Student: Which surface of the target, the chromosomal replication initiator DnaA from Sphingopyxis, does this antibody Fv cover?

Target: MTASPLDPRQLARDADAPLAVVRFLFAAAEDDPTLVRLIRGGALDQETVKLRRAIILVSKLHAYASLPQIGRALNRDHSSIQRSLNEAIQMLVEDASFRALCRQIVQTCARFRSAA

Starting design: VH: QVQLQESGPGLVKPSETLSLTCTVSGGSIRKRLDLWGWIRQPPGKGLEWIGSISGLRNTYYNPSLKSRVTISVDTSKNQFSLKMNSMTAADTAVYYCARLGYYIDESLGGARLYFFDYWGQGTLVTVSS VL: QSALTQPPSVSGAPGQRVAISCTGSSADIGAGYIVHWYQQLPRTAPKLLIYGASNRASGVPDRFSGSQSGTSASLVITGLQPEDEADYFCQSSDPRSNINVFGTGTKVTVL

In silico complex, binder last:
Amino acid sequence: MTASPLDPRQLARDADAPLAVVRFLFAAAEDDPTLVRLIRGGALDQETVKLRRAIILVSKLHAYASLPQIGRALNRDHSSIQRSLNEAIQMLVEDASFRALCRQIVQTCARFRSAA
Amino acid sequence: QVQLQESGPGLVKPSETLSLTCTVSGGSIRKRLDLWGWIRQPPGKGLEWIGSISGLRNTYYNPSLKSRVTISVDTSKNQFSLKMNSMTAADTAVYYCARLGYYIDESLGGARLYFFDYWGQGTLVTVSS
Amino acid sequence: QSALTQPPSVSGAPGQRVAISCTGSSADIGAGYIVHWYQQLPRTAPKLLIYGASNRASGVPDRFSGSQSGTSASLVITGLQPEDEADYFCQSSDPRSNINVFGTGTKVTVL
């Protein structure tokens, strides 16, 4: 269907999720509505999982979002978010490209903090 | 328009390592969901997929070659590379780099089905003593 | 890793219809393993011809068509022309593993 939100504010309202977390989601997806849907869906491929982990980690560290808040942004329960956060912390230690992805997401979203 | 160009040596001695680089222009290797792949074709024979890599540096390898293949990216140069160890005469082939685009089939629950939509011109690698 | 099976060669006179089959097991072709097709002219790189079983790539003439039913896919060339003399390959991708498999290849000869 055509329910792909191109507007982070609308998704944040619809999901009852912090706008900052939704903006991390859109940054990780490079504003691609197909990828936003895949990340919020049940896809378990390596590409989608890596992006999901990055969003969870940066939301915790940089937006101080709660696990339920992140879960609503990503259409996941908070226990699933906790498991993914644990995996993201491990990946941060082990994978230089994951560290770079996390930095890129935060940097992309810095423009919204400056404008606000 | 995405364009791909292979570069590297055309001659490799047996047991040595092949190293090839693919330079991408007219598109970004960082795009999510796109994959970048290597395919080879022995003279007069068919196509064999070697492996693929994403801008997130996830790798996918042909199981028959996995033990001796490494694919990597250099996002600052918009390039990806192939290393293949322990080359033999059977590895003599034209090596292609390619972009993998995808088709989303709604009847399959939104599964992504990858295909090779842009190809380099190919480079012949000969393994000879 | 198995290859998709194609006939080694098919031939036809100019103006005729030829068909190329691509067959795999149900694990290789079916609901999750849609087939794509490539044309390789002599001494050139392969070129995408058909994707998603039946969608023509940009610039591909409508005399080329693809179809798929179950574990069998087909590429049909109608109005065969001398420039269609080439090798043709099918390919599928496993959407869970992203492992790719090419067909064995078919040489089309224009008589």

Tutor: It covers a patch of helices and loops where acidic Glu30, Asp45 and Glu47 lie among hydrophobic Leu35, Leu38, Leu51 and Leu101. Target residues have no prefix, H: and L: mark the binder's heavy and light chains, and numbering is sequential along each chain. Every structure and effect on binding here is computed from a model's assessment of the interface, not measured.

Student: What does isoleucine in place of H:Leu35 do?

Tutor: It is predicted to improve binding and is carried forward. Leucine only grazes Glu47, whereas isoleucine rests against it, perhaps because branching nearer the backbone fills that space better.

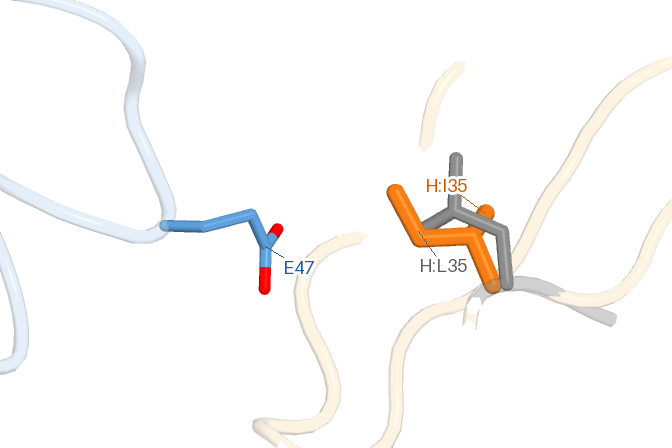
Isoleucine in place of H:Leu35 near Glu47, with the old side chain gray, the new one orange and the target blue. These views use one predicted model apiece and draw its polar contacts as dashes; a bond that most other predictions lack is treated as absent in the text.

Student: What about isoleucine in place of H:Tyr102 with methionine in place of H:Arg112?

Tutor: Predicted binding is far weaker than for the best design so far. Methionine still touches Leu38 but loses arginine's salt bridge to Asp45 and hydrogen bond to Thr48. The tyrosine only brushes Thr34, so the arginine seems the greater loss, though the mutations are not separated.

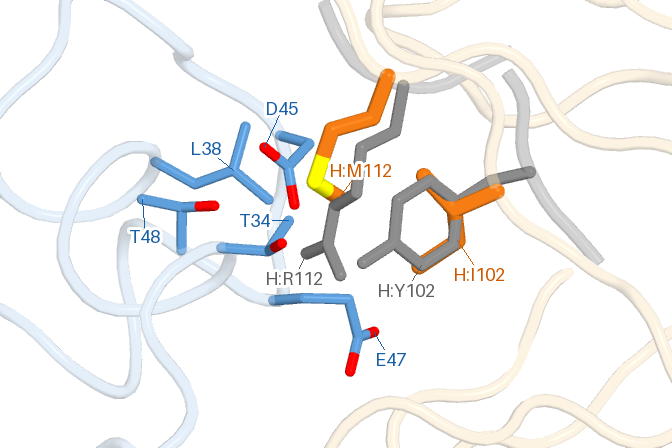
Isoleucine in place of H:Tyr102 and methionine in place of H:Arg112, with Thr34, Leu38, Asp45 and Thr48.

Student: And isoleucine in place of H:Arg32 with valine in place of H:Leu56?

Tutor: This design underperforms badly in silico. Isoleucine reaches Leu51 and Leu101 but cannot make arginine's hydrogen bonds to Gln104 and the backbone of Ala27 and Ala28. Valine keeps leucine's packing, though the backbone bond to Ser97 disappears. Either mutation may contribute.

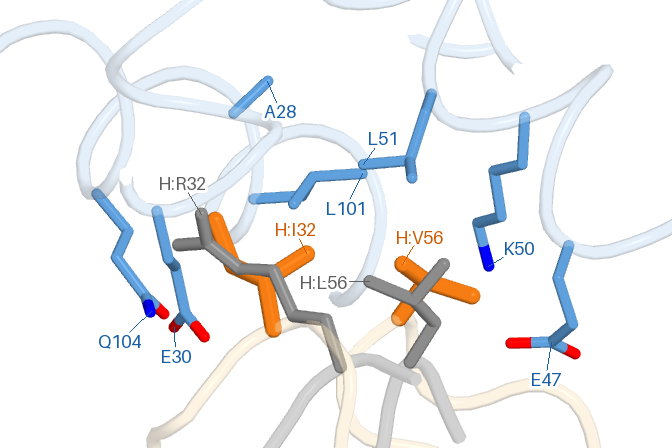
Isoleucine in place of H:Arg32 and valine in place of H:Leu56, with Ala28, Leu51, Leu101 and Gln104.

Student: How does glutamate in place of H:Arg32 fare with glycine in place of H:Ser54?

Tutor: The pair is expected to reduce affinity sharply. No reliable binding arrangement emerges, so the new contacts are unknown. Plausibly, glutamate is repelled by Glu30, while glycine lacks the hydroxyl that bonds to Glu47.

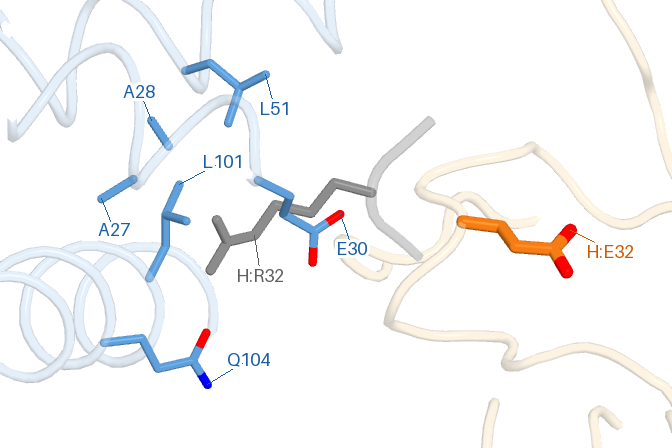
Glutamate in place of H:Arg32, overlaid on the earlier pose near Ala28, Glu30 and Gln104.

Student: What of tyrosine in place of H:Arg32 and histidine in place of H:Asn58?

Tutor: They are predicted to impair binding greatly. Tyrosine lies against Ala28, Glu30 and Leu101 without arginine's side-chain hydrogen bonds. Histidine bonds to Gln46, whereas asparagine bonds to Glu47 and Lys50. The new contacts apparently cannot replace the old polar ones.

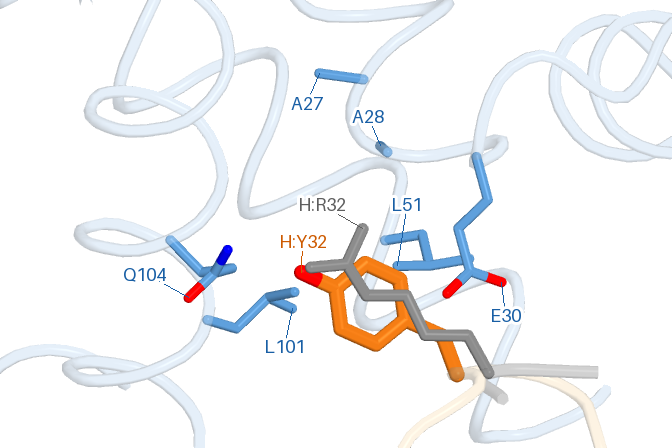
Tyrosine in place of H:Arg32, with Ala28, Glu30 and Leu101.

Student: What happens with arginine in place of H:Leu33 and isoleucine in place of L:Arg96?

Tutor: Predicted binding is stronger, and both mutations join the best design so far. The new arginine keeps leucine's contact with the target's Leu35 and adds a salt bridge to Asp32, while H:Tyr102 and H:Ile104 settle against Leu38. The light-chain position gives up only a marginal contact with Asp45. The salt bridge is a likely contributor, but it is not isolated.

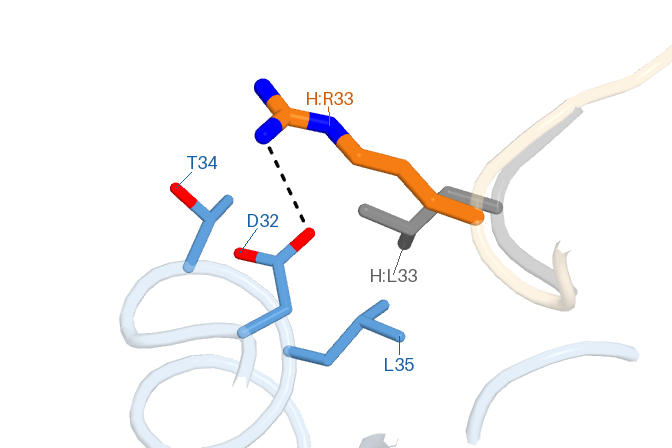
Arginine in place of H:Leu33, with Asp32, Thr34 and Leu35.

Student: And histidine in place of H:Arg33 with lysine in place of H:Arg112?

Tutor: That combination underperforms by a wide margin in silico. Histidine stays on Leu35 but loses the bridge to Asp32. Lysine preserves the bridge to Asp45 but not the bond to Thr48, perhaps because its amine cannot span neighbouring partners as arginine's broad tip can.

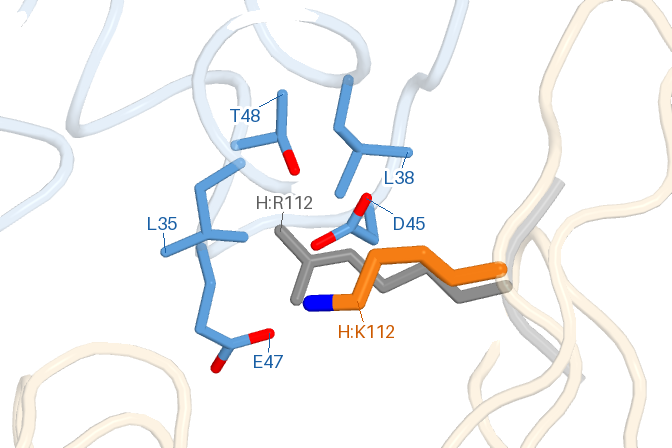
Lysine in place of H:Arg112, with Leu38, Asp45 and Thr48.

Student: What about lysine in place of both H:Asn58 and H:Gly109?

Tutor: Predicted binding is much weaker, with no dependable placement of the binder. Asparagine bonds to Glu47 and Lys50, and glycine's backbone pairs with that of Ala43. Lysine might be repelled by Lys50 at the first site or crowd the close backbone approach at the second.

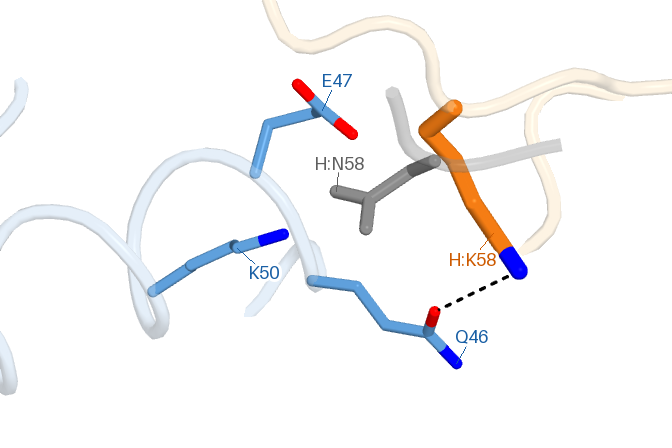
Lysine in place of H:Asn58, with Gln46, Glu47 and Lys50.

Student: How does serine in place of H:Tyr60 do?

Tutor: This mutation alone is expected to reduce affinity greatly. Tyrosine lies across Gln46 and Glu47 and hydrogen-bonds to the latter. Serine bonds to Gln46 instead, and seems too short to cover that surface or reach Glu47.

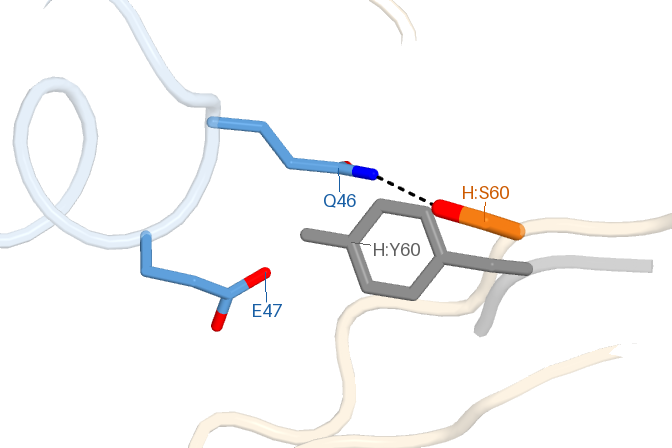
Serine in place of H:Tyr60, with Gln46 and Glu47.

Student: And phenylalanine in place of H:Arg32 with serine in place of H:Arg57?

Tutor: Together they are predicted to impair binding severely. Phenylalanine touches Leu101 and Gln104 but forfeits arginine's hydrogen bonds and its salt bridge to Glu30, while serine scarcely reaches Ser97. H:Arg33 now pairs with Glu30, apparently without making up the loss.

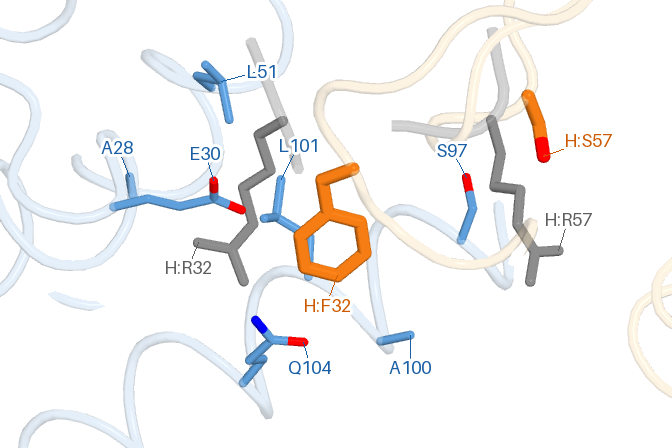
Phenylalanine in place of H:Arg32 and serine in place of H:Arg57, with Glu30, Ser97, Leu101 and Gln104.

Student: What does proline in place of H:Ile104 do?

Tutor: Predicted binding is essentially unchanged, so isoleucine stays. Both nonpolar side chains sit against Leu38. The salt bridge from H:Glu106 to Arg37 disappears, which suggests it contributes little.

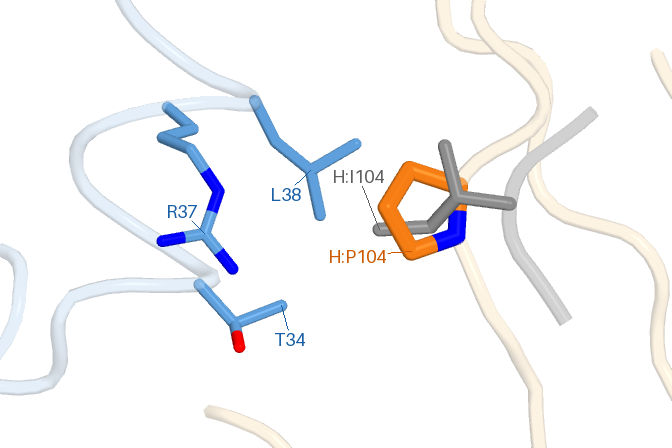
Proline in place of H:Ile104, with Thr34, Arg37 and Leu38.

Student: What about asparagine in place of H:Arg32 with phenylalanine in place of H:Leu56?

Tutor: In silico, the design underperforms heavily, and its structure is too uncertain to read contacts from. Asparagine lacks arginine's reach and charge, and phenylalanine may be too bulky for leucine's niche among Glu47, Lys50, Leu51 and Leu101.

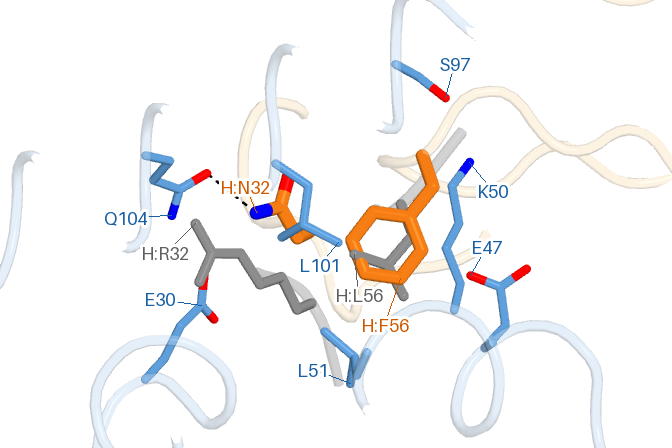
Asparagine in place of H:Arg32 and phenylalanine in place of H:Leu56, with Glu30, Lys50, Leu51 and Leu101.

Student: And phenylalanine in place of H:Tyr60 with tyrosine in place of H:Gly109?

Tutor: Predicted binding is far weaker, and the binder sits differently. Phenylalanine meets Tyr64, while the new tyrosine meets Leu92, Arg99 and Arg103. Removing the hydroxyl that bonds to Glu47, or adding bulk beside Ala43, may destabilize the original arrangement.

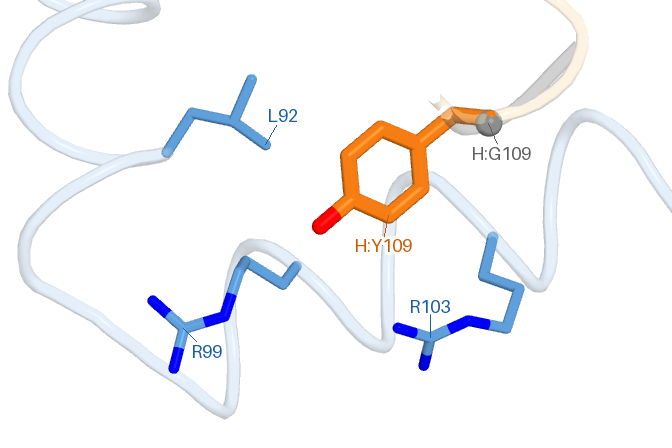
Tyrosine in place of H:Gly109 near Leu92, Arg99 and Arg103, with the old binder overlaid on the new pose.

Student: How about lysine in place of H:Ser54 with phenylalanine in place of H:Tyr102?

Tutor: They are expected to reduce affinity substantially, and no trustworthy complex emerges. Serine bonds to Glu47, and tyrosine lies against Thr34 and Leu38. Lysine may not fit serine's space despite its complementary charge, but the contacts cannot settle the cause.

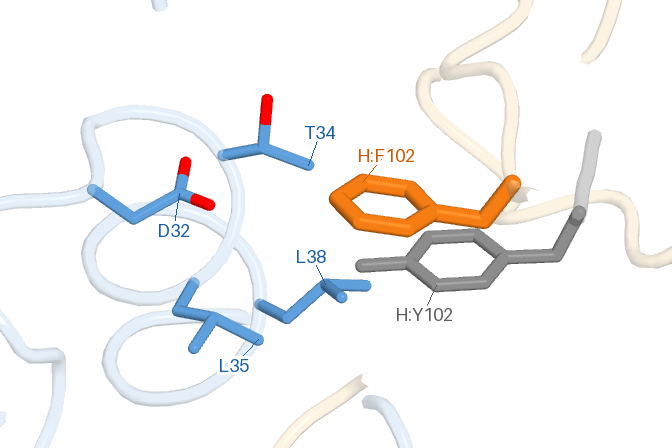
Phenylalanine in place of H:Tyr102, overlaid on the earlier pose near Thr34 and Leu38.

Student: What follows from arginine in place of H:Lys31 and glutamate in place of H:Arg112?

Tutor: The pair is predicted to impair binding strongly. Either residue at H:31 only skims Glu30. Glutamate, however, loses the links to Asp45 and Thr48 and puts a negative charge beside Asp45, making it the likelier cause.

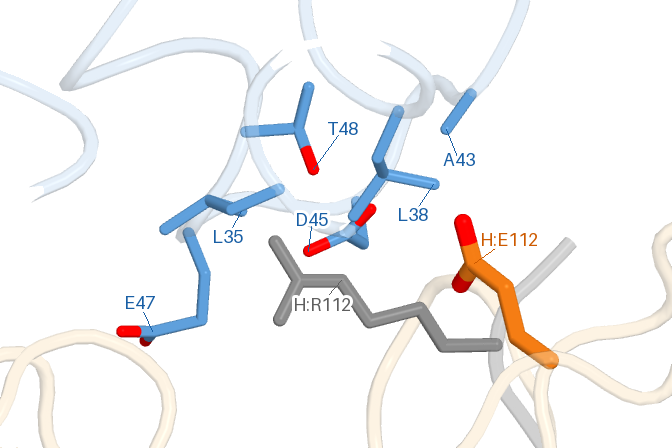
Glutamate in place of H:Arg112, with Leu38, Asp45 and Thr48.

Student: And glutamine in place of H:Tyr60?

Tutor: Predicted binding is much weaker. Glutamine touches Gln46 but, like serine, loses both the packing and the hydrogen bond with Glu47. Polarity alone seems insufficient without tyrosine's ring and reach.

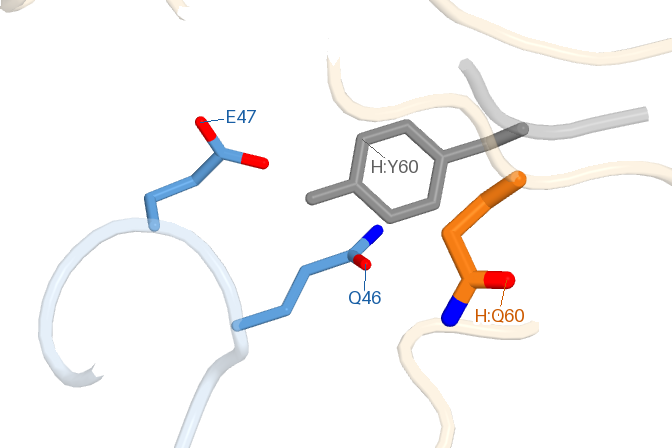
Glutamine in place of H:Tyr60, with Gln46 and Glu47.

Student: What about serine in place of H:Arg30 with arginine in place of L:Ile99?

Tutor: This outperforms the best design so far in silico, and both mutations are kept. The contacts do not explain why: before and after, H:30 hardly meets Glu30 and L:99 has no consistent target partner.

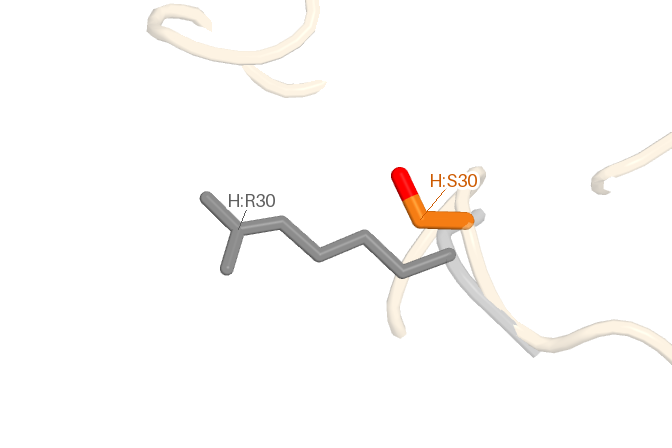
Serine in place of H:Arg30, with no target residue close enough to draw.

Student: Which design is best overall?

Tutor: The one carrying H:Ser30, H:Arg33, H:Ile35, L:Ile96 and L:Arg99. Its predicted binding is far stronger than the starting design's, and its interface is modelled with confidence.

Final design: VH: QVQLQESGPGLVKPSETLSLTCTVSGGSISKRRDIWGWIRQPPGKGLEWIGSISGLRNTYYNPSLKSRVTISVDTSKNQFSLKMNSMTAADTAVYYCARLGYYIDESLGGARLYFFDYWGQGTLVTVSS VL: QSALTQPPSVSGAPGQRVAISCTGSSADIGAGYIVHWYQQLPRTAPKLLIYGASNRASGVPDRFSGSQSGTSASLVITGLQPEDEADYFCQSSDPISNRNVFGTGTKVTVL

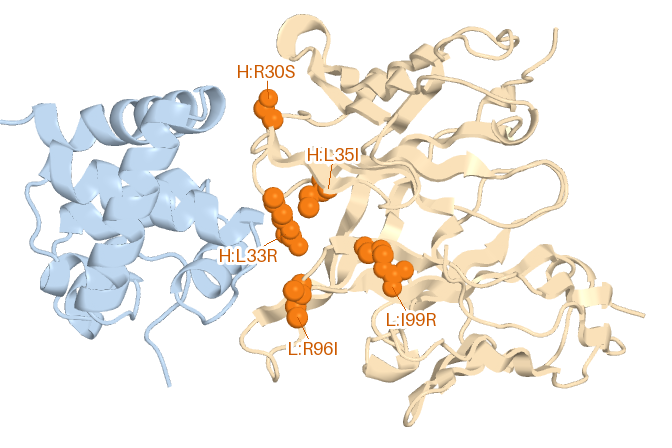
The final complex, with the target pale blue, the binder pale orange and side chains that differ from the start as orange spheres.

Student: So what does this target want from a binder?

Tutor: The predictions favor arginines facing its acidic residues: H:Arg32 at Glu30 and the nearby backbone, H:Arg33 at Asp32, and H:Arg112 at Asp45 and Thr48. Around Glu47, they favor packing from H:Ile35, the ring and hydroxyl of H:Tyr60, and compact hydrogen-bonding side chains at H:Ser54 and H:Asn58. H:Leu56 covers Leu51 and Leu101, H:Tyr102 and either isoleucine or proline at H:104 cover Leu38, and H:Gly109 lets the backbone pair with Gly42 and Ala43.

The evidence is most direct for H:35, H:60 and H:104, since the other positions change only in pairs. With that caution, the predictions argue against replacing those arginines, placing negative charge beside Glu30 or Asp45, shrinking H:Tyr60, or adding bulk at H:54, H:56, H:58 or H:109.